# Side-chain changes in a minibinder against an Lrp/AsnC regulator

The target, an Lrp/AsnC family transcriptional regulator from Actinomycetes: MATIERLSDLDRQILALLQQDGRRSFADIGREVGLSTPAVKRHVDKLEAAGVIRGYTAVVDASRLGLGFEAIAEVYCADRTAPHDVLASVEGIPEVVSAVTVSGEPDAVLRVQVDDVRHLERLIETLRRRPNVVRTRTMIVLSVLVDRPTALPN

The starting design, a 64-residue minibinder: MTLEEILEKFKRGSQDDLNEAIKGAIELYKKGLLEPKKETFQQPYGKITVEMNGKKLKIIFDYN

Modelled complex:
């Protein structure tokens, strides 16, 4: 498996088009970047094999599904909790759409999407019951200002 | 919903009241109608802090 050290200008263009619309045909991409359809396929296959493209998915508007609240939850674990054990505290919780460990005061920061406050309280209780979790601090998201795909390097 | 009604619902603290209060506070925030206020509401497992300072709204569930 090859590691991509630098993104070629052509690969960057192909990725940008796919980030705009993952259903875009290789023929259409080829017209935009000046390649034949088979050449586009070879570039995309290489990007997939290298793990640069991890997959394709639908972008869903949670509010149209009745998910009325979004929150940022900080999770604080007991002293001496290994950083990798923090994963055990958050995995298997579908309401958690993103989770990271940070170099700040909390052990993890989660982005969560829920129906309402009742659902948020149940989620907080689930987190509180996990091994090593001693405190949570949850902030309600008031609005999402930016939510976009990875910026492609030059 | 008025700010006074929102704060009263936070004080009552049932899950239905909190749901309505949070939605109402966000609506006032979006309309620029928040007045300066900071209150803490006790909960069985911690506290909810609500702070409004004209252009800012904070709603924090701080549970142990």
């Amino acid at each position: 498996m090859a590691t991509i050290e630098r993104l070629s200008d052509l690969d960057r263009q192909i990725l940008a088009l796919l980030q705009q619309d993952g259903r875009r045909s290789f023929a259409d991409i080829g017209r935009e970047v000046g390649l034949s359809t088979p050449a586009v396929k070879r570039h995309v296959d290489k990007l997939e094999a290298a793990g640069v493209i991890r997959g394709y998915t639908a972008v869903v508007d949670a509010s149209r599904l009745g998910l009325g609240f979004e929150a940022i939850a900080e999770v604080y674990c007991a002293d001496r909790t290994a950083p990798h054990d923090v994963l055990a505290s958050v995995e298997g919780i579908p309401e958690v759409v993103s989770a990271v460990t940070v170099s700040g005061e909390p052990d993890a920061v989660l982005r969560v999407q829920v129906d309402d406050v009742r659902h948020l309280e149940r989620l907080i209780e689930t987190l509180r019951r996990r091994p090593n979790v001693v405190r949570t601090r949850t902030m309600i998201v008031l609005s999402v200002l930016v939510d976009r795909p990875t910026a492609l390097p030059n | 919903m008025t700010l006074e009604e929102i704060l009263e619902k936070f004080k009552r603290g049932s899950q239905d009241d909190l749901n309505e209060a949070i939605k109402g506070a966000i609506e006032l925030y979006k309309k620029g109608l928040l007045e300066p206020k900071k209150e803490t509401f006790q909960q069985p497992y911690g506290k909810i802090t609500v702070e409004m300072n004209g252009k800012k709204l904070k709603i924090i569930f701080d549970y142990n």

The site combines an exposed strand with a neighbouring helix. The binder's third strand pairs with the backbone of target Thr136, Thr138 and Ile140, and points side chains toward Leu120, Glu121 and Ile124 on the target helix. The binder's second helix lies across target Arg118, Val117, Phe69 and Leu142.

All structures and binding effects described here are computed predictions, not measurements.

## Lys23Asn

Binder Lys23, in the second helix, rests against target Phe69. With asparagine here, predicted binding stays about where it was. The shorter side chain still reaches Phe69, though binder Phe61 loses touch with target Val117. Lysine stays.

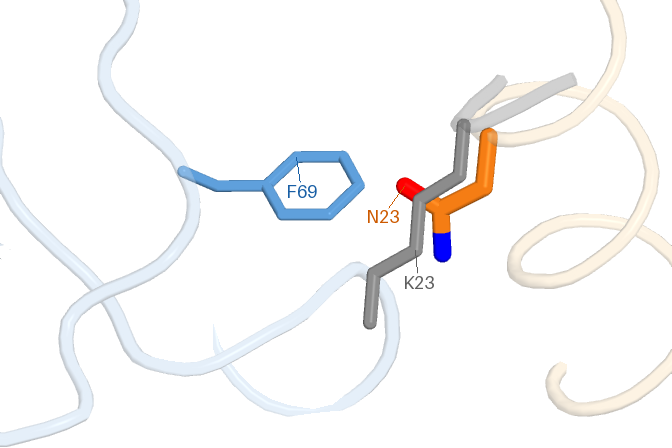
Lys23Asn beside target Phe69, with the old side chain gray, the new one orange and target residues blue. Throughout, dashed lines are the polar contacts of just the one model drawn; the discussion ignores those that don't recur across predictions.

## Phe61Asp

Binder Phe61, on the third strand, sits among target Val117, Leu120, Glu121, Ile124 and Ile140, its backbone paired with Thr138. When aspartate is introduced, predicted binding is weakened. No reliable pose emerges, probably because a carboxylate is costly to bury in a largely hydrophobic patch beside Glu121.

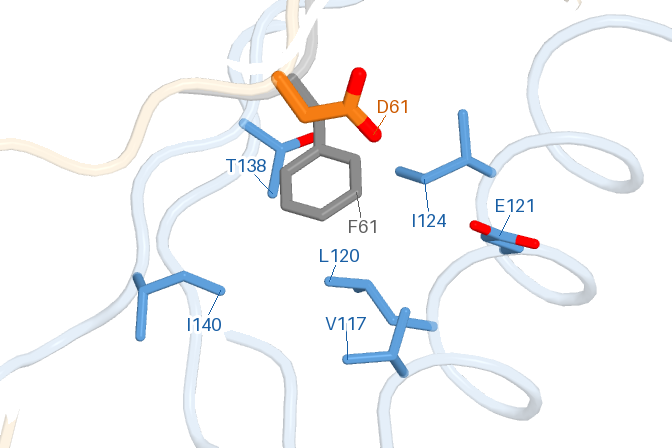
Phe61Asp among target Leu120, Glu121, Ile124 and Ile140.

## Asp62Met

Binder Asp62 forms a salt bridge with target Arg135. Judged against the best design so far, methionine gives diminished predicted binding. The binder cannot be placed with confidence, and losing the charge pair is a plausible cause.

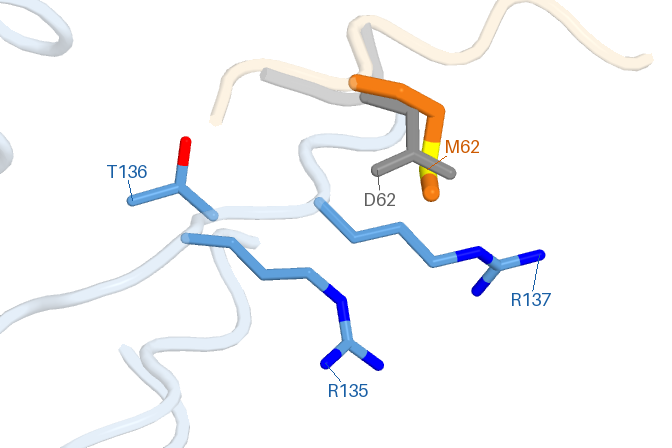
Asp62Met beside target Arg135, Thr136 and Arg137.

## Asn19Met and Asp62Gly

Binder Asn19 touches target Phe69 and Val117 and hydrogen-bonds to the Val117 backbone, while binder Asp62 pairs with target Arg135. With methionine and glycine in their places, predicted binding gets far worse. The pose is uncertain. Neither replacement can make the original polar interaction, and glycine may loosen the strand, but the effects cannot be separated.

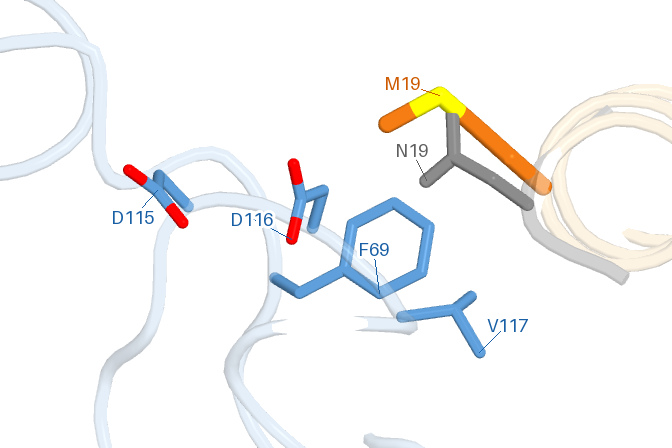
Asn19Met near target Phe69, Asp116 and Val117.

## Lys23Gln

Glutamine replaces binder Lys23 against target Phe69. When this change is introduced, predicted binding is essentially unchanged. The Phe69 contact persists, which suggests that it needs no positive charge. The starting design remains the best so far.

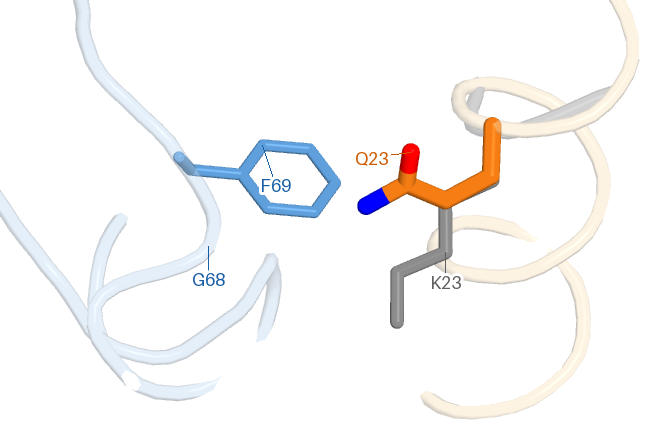
Lys23Gln beside target Gly68 and Phe69.

## Phe61Met

Methionine replaces the ring of binder Phe61, between the target helix and target Ile140. Judged against the best design so far, it improves predicted binding, and it is carried forward.

Met61 keeps target Leu120, Glu121, Ile124 and the backbone bond to Thr138, but gives up Val117 and Ile140. Contacts along the binder helix also shift: Ile22 trades target Phe69 for Val117, Ile26 gains Phe69, and Asn19 gains Arg118, while binder Gln15 and Leu18 lose packing. A flexible hydrophobic side chain may let helix and strand settle more comfortably.

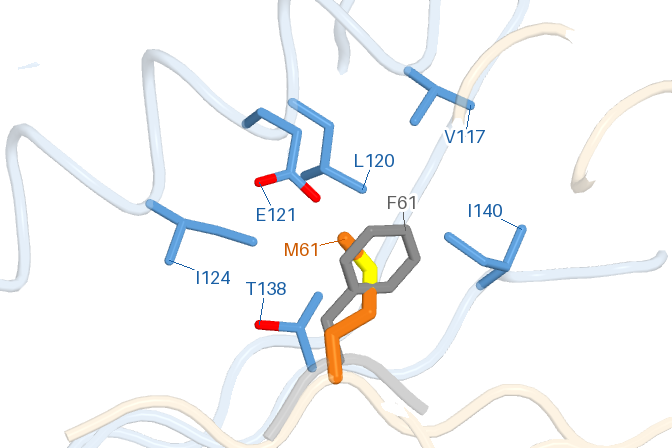
Phe61Met among target Leu120, Glu121, Ile124 and Thr138.

## Tyr29Ile

Binder Tyr29, further along the second helix, leans on target Leu142. When it comes to isoleucine here, predicted binding gets much worse. There is no dependable pose, but a shorter, branched side chain may fail to cover Leu142 as the ring does.

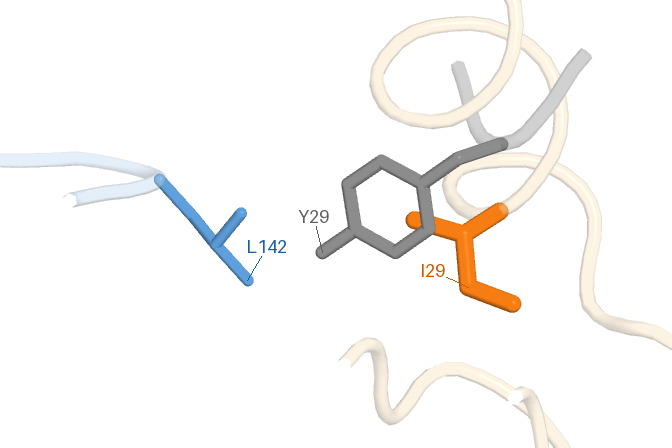
Tyr29Ile beside target Leu142.

## Lys23Asn

Binder Lys23, still against target Phe69, again becomes asparagine, now with Met61 present. Introduced into this design, the change improves predicted binding and is kept. Asn23 only grazes Phe69, so no new contact explains the gain. Since the same change is neutral alongside Phe61, its value may depend on how the helix sits with Met61.

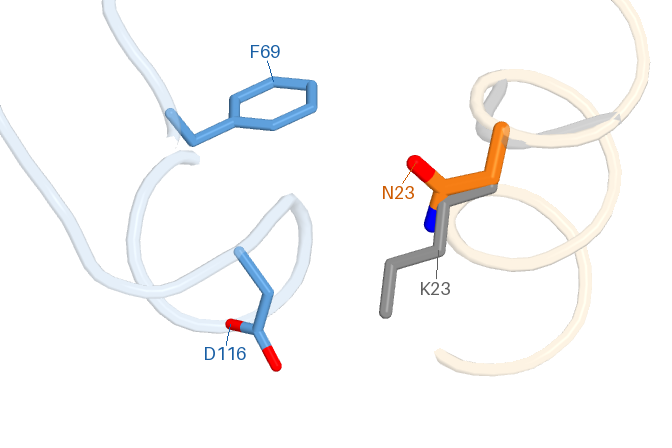
Lys23Asn near target Phe69 and Asp116.

## Ile26Trp and Met61Phe

Binder Ile26 touches target Phe69 and Leu142, and binder Met61 touches target Leu120, Glu121 and Ile124. Compared with the best design so far, tryptophan at 26 and phenylalanine at 61 greatly diminish predicted binding. The complex has no trustworthy pose. Tryptophan may crowd its site, and phenylalanine undoes an earlier gain, so both could contribute.

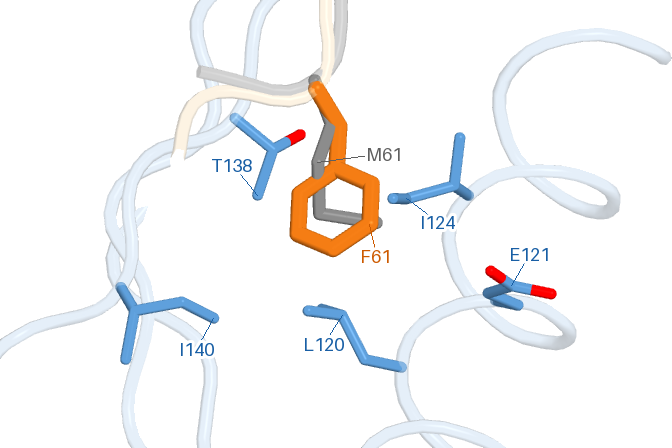
Met61Phe among target Leu120, Glu121, Ile124 and Ile140.

## Asn53Asp and Met61Phe

Binder Asn53, in a loop with no lasting target contact, becomes aspartate, while Met61, against the target helix, returns to phenylalanine. With this pair, predicted binding gets far worse. Phe61 adds contacts with target Thr138 and Ile140, and binder Ile59 also meets Ile140, so more contact need not mean a better fit. The earlier single change at 61 makes the ring the likelier cause, though this variant does not isolate it.

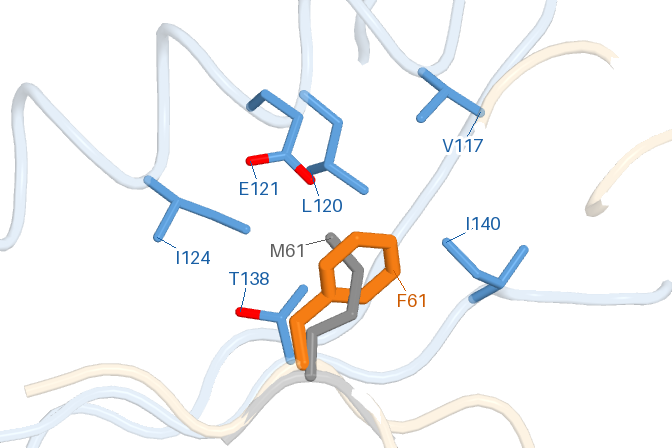
Met61Phe near target Val117, Ile124, Thr138 and Ile140.

## Asn19Met and Asn64Asp

Binder Asn19 hydrogen-bonds to the backbone of target Val117 and touches Val117 and Arg118; the binder's terminal Asn64 bonds through its backbone to target Arg128. When methionine and aspartate are introduced, predicted binding is weakened. Asp64 keeps its bond, whereas Met19 lies against target Asp116, Val117 and Arg118 without one, and binder Ile26 leaves target Leu142. The missing hydrogen bond is one possible cause.

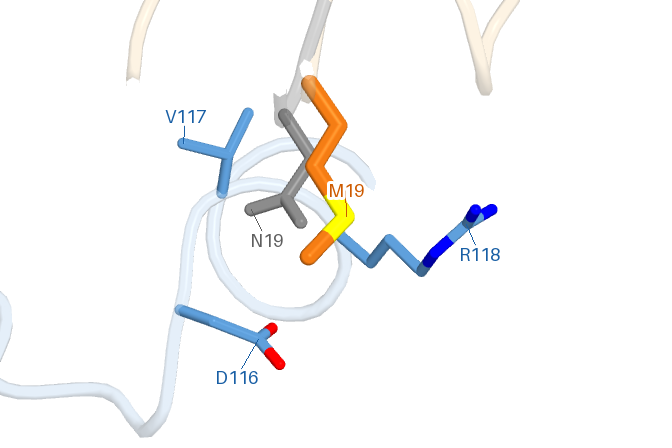
Asn19Met beside target Asp116, Val117 and Arg118.

## Asp62Trp

Tryptophan replaces binder Asp62, the partner of target Arg135. Against the best design so far, it sharply diminishes predicted binding. The indole lies on target Arg137 and the salt bridge is gone. Despite some new packing elsewhere, binder Ile26, Met61 and Tyr63 each lose contact area with the target. Bulk seems a poor substitute for the charge.

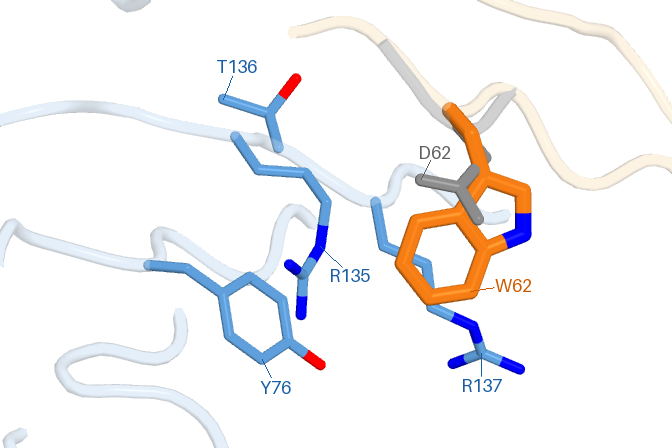
Asp62Trp near target Tyr76, Arg135 and Arg137.

## Asp16Gln and Leu18Trp

Binder Asp16 forms a salt bridge with target Arg118, while binder Leu18 just brushes target Val117 and Glu121. With glutamine and tryptophan there, predicted binding gets far worse. Gln16 hardly reaches Arg118, and Trp18 only skims Val117. The pair appears to surrender a salt bridge for little useful packing.

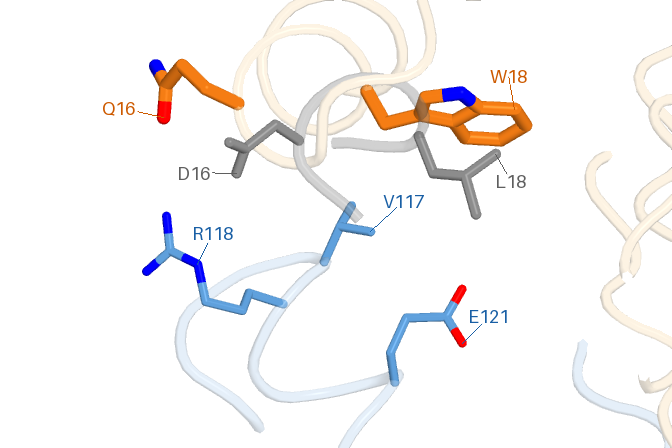
Asp16Gln and Leu18Trp near target Val117, Arg118 and Glu121.

## Leu18Arg

Binder Leu18, at the fringe of target Val117 and Glu121, becomes arginine. When this change is made, predicted binding is weakened. Arg18 does form a salt bridge with Glu121, but binder Asn19 loses its bond to the Val117 backbone and binder Tyr63 no longer rests on Glu121. The new pair probably costs more than it supplies.

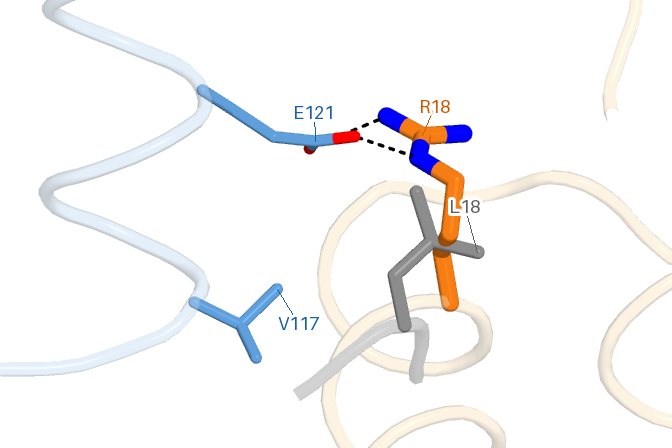
Leu18Arg beside target Val117 and Glu121.

## Ile22Arg

Binder Ile22 sits against target Val117. Judged against the best design so far, arginine gives much poorer predicted binding. No convincing pose is found; a long, charged side chain presumably does not suit this hydrophobic contact.

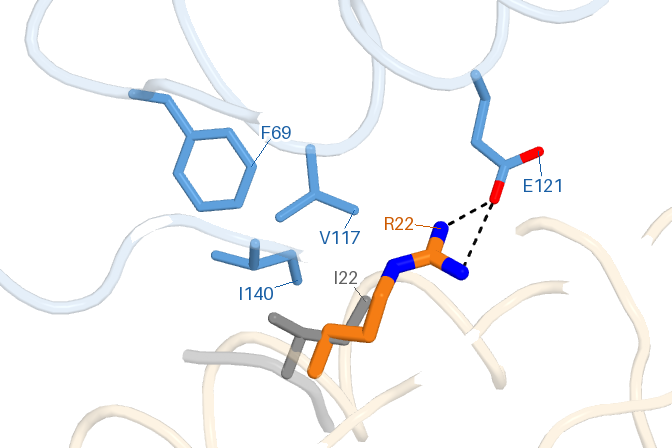
Ile22Arg among target Phe69, Val117, Glu121 and Ile140.

## Thr49Ile and Asn53Asp

Neither binder Thr49, on the second strand, nor loop residue Asn53 touches the target consistently. With isoleucine and aspartate there, predicted binding gets better, and both are carried forward.

The new residues make no steady target contact either, although binder Asp62 now also rests on target Arg137. The contacts explain little. Isoleucine may stabilize the sheet, or added negative charge may suit this arginine-rich site, but neither change can be credited alone.

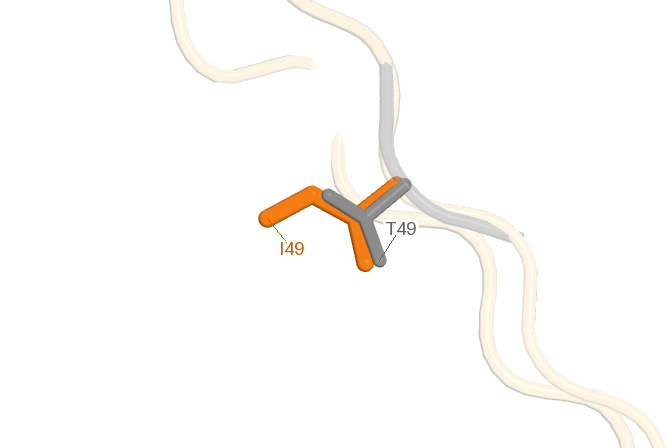
Thr49Ile, with no target residue near enough to be drawn.

## Asn19Lys and Gly24Ala

Binder Asn19 holds the backbone of target Val117 and touches Arg118, while binder Gly24 has no steady target contact. When lysine and alanine are introduced, predicted binding is greatly weakened. Lys19 forms a salt bridge with target Asp116 but lacks the backbone bond, and binder Gln15 and Tyr63 lose packing against target Glu121. Ala24 stays off the interface. The lost bond is again a suspect, though alanine could also disturb the binder's fold.

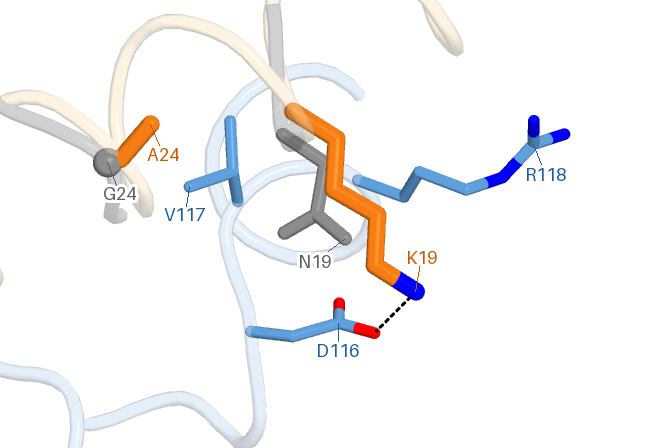
Asn19Lys and Gly24Ala with target Asp116, Val117 and Arg118.

## Asp62Gln and Asn64Trp

Binder Asp62 engages target Arg135 and Arg137, and the backbone of binder Asn64 bonds to target Arg128. Relative to the best design so far, glutamine and tryptophan strongly diminish predicted binding. Gln62 still touches Arg137, and Trp64 keeps the backbone bond while leaning on Arg135. The salt bridge is lost, which fits the poor showing of every variant that removes this carboxylate.

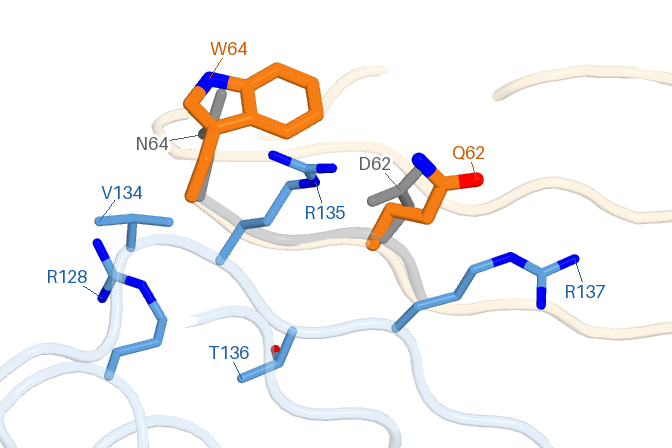
Asp62Gln and Asn64Trp near target Arg128, Arg135 and Arg137.

## Met61Gln

Binder Met61 nestles against target Leu120, Glu121 and Ile124. When it comes to the similarly sized glutamine, predicted binding gets far worse. Gln61 keeps the strand pairing and hydrogen-bonds to Glu121, but the hydrophobic packing disappears, as does the bond from binder Asn19 to target Val117. The position apparently needs a nonpolar side chain.

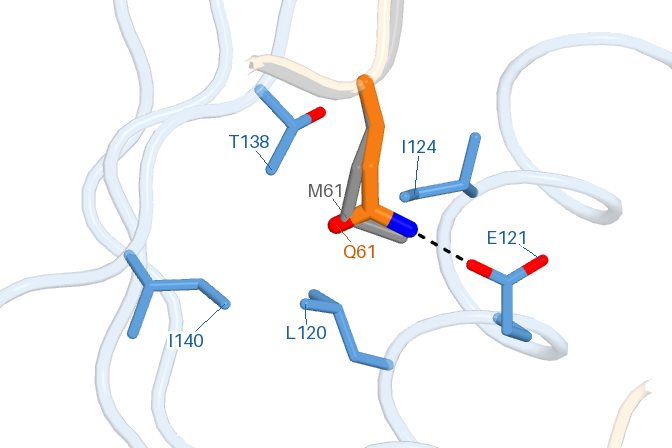
Met61Gln among target Leu120, Glu121, Ile124 and Thr138.

## The final design and what the target wants

The best design overall carries Lys23Asn, Thr49Ile, Asn53Asp and Phe61Met. It is predicted to bind far better than the start, with a confidently modelled interface.

Its sequence: MTLEEILEKFKRGSQDDLNEAINGAIELYKKGLLEPKKETFQQPYGKIIVEMDGKKLKIIMDYN

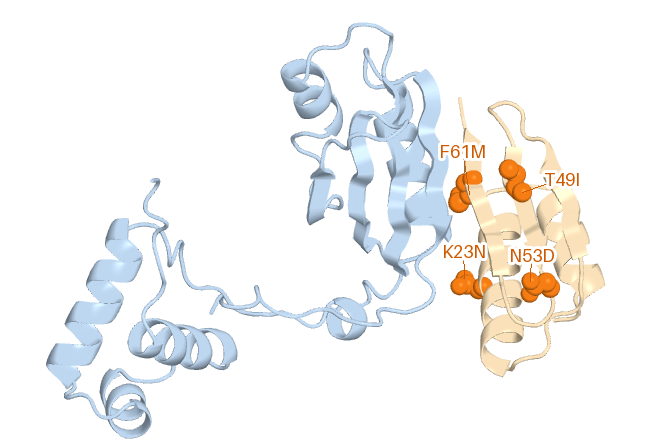
The final complex, with the target pale blue, the binder pale orange and side chains that differ from the start as orange spheres.

The predictions favor a binder strand paired with target Thr136 and Thr138. At binder position 61 they favor a flexible hydrophobic side chain facing target Leu120 and Ile124, with methionine ahead of phenylalanine and polar residues faring poorly. At 62 they favor aspartate, paired with target Arg135. Binder Tyr63 contacts target Glu121, Ile124 and Arg128, though no variant tests it.

On the binder helix, the favored design keeps Asp16 opposite target Arg118 and Asn19 on the target Val117 backbone, although both are tested only in paired changes. Binder Ile22, Ile26 and Tyr29 cover the hydrophobic surface of target Val117, Phe69 and Leu142. Asparagine is preferred at binder position 23 once Met61 is present, and Ile49 with Asp53 appears to help indirectly.

The predictions argue against putting charge into the hydrophobic contacts, replacing the ring at 29 with isoleucine, or trading established polar bonds for bulk or new salt bridges.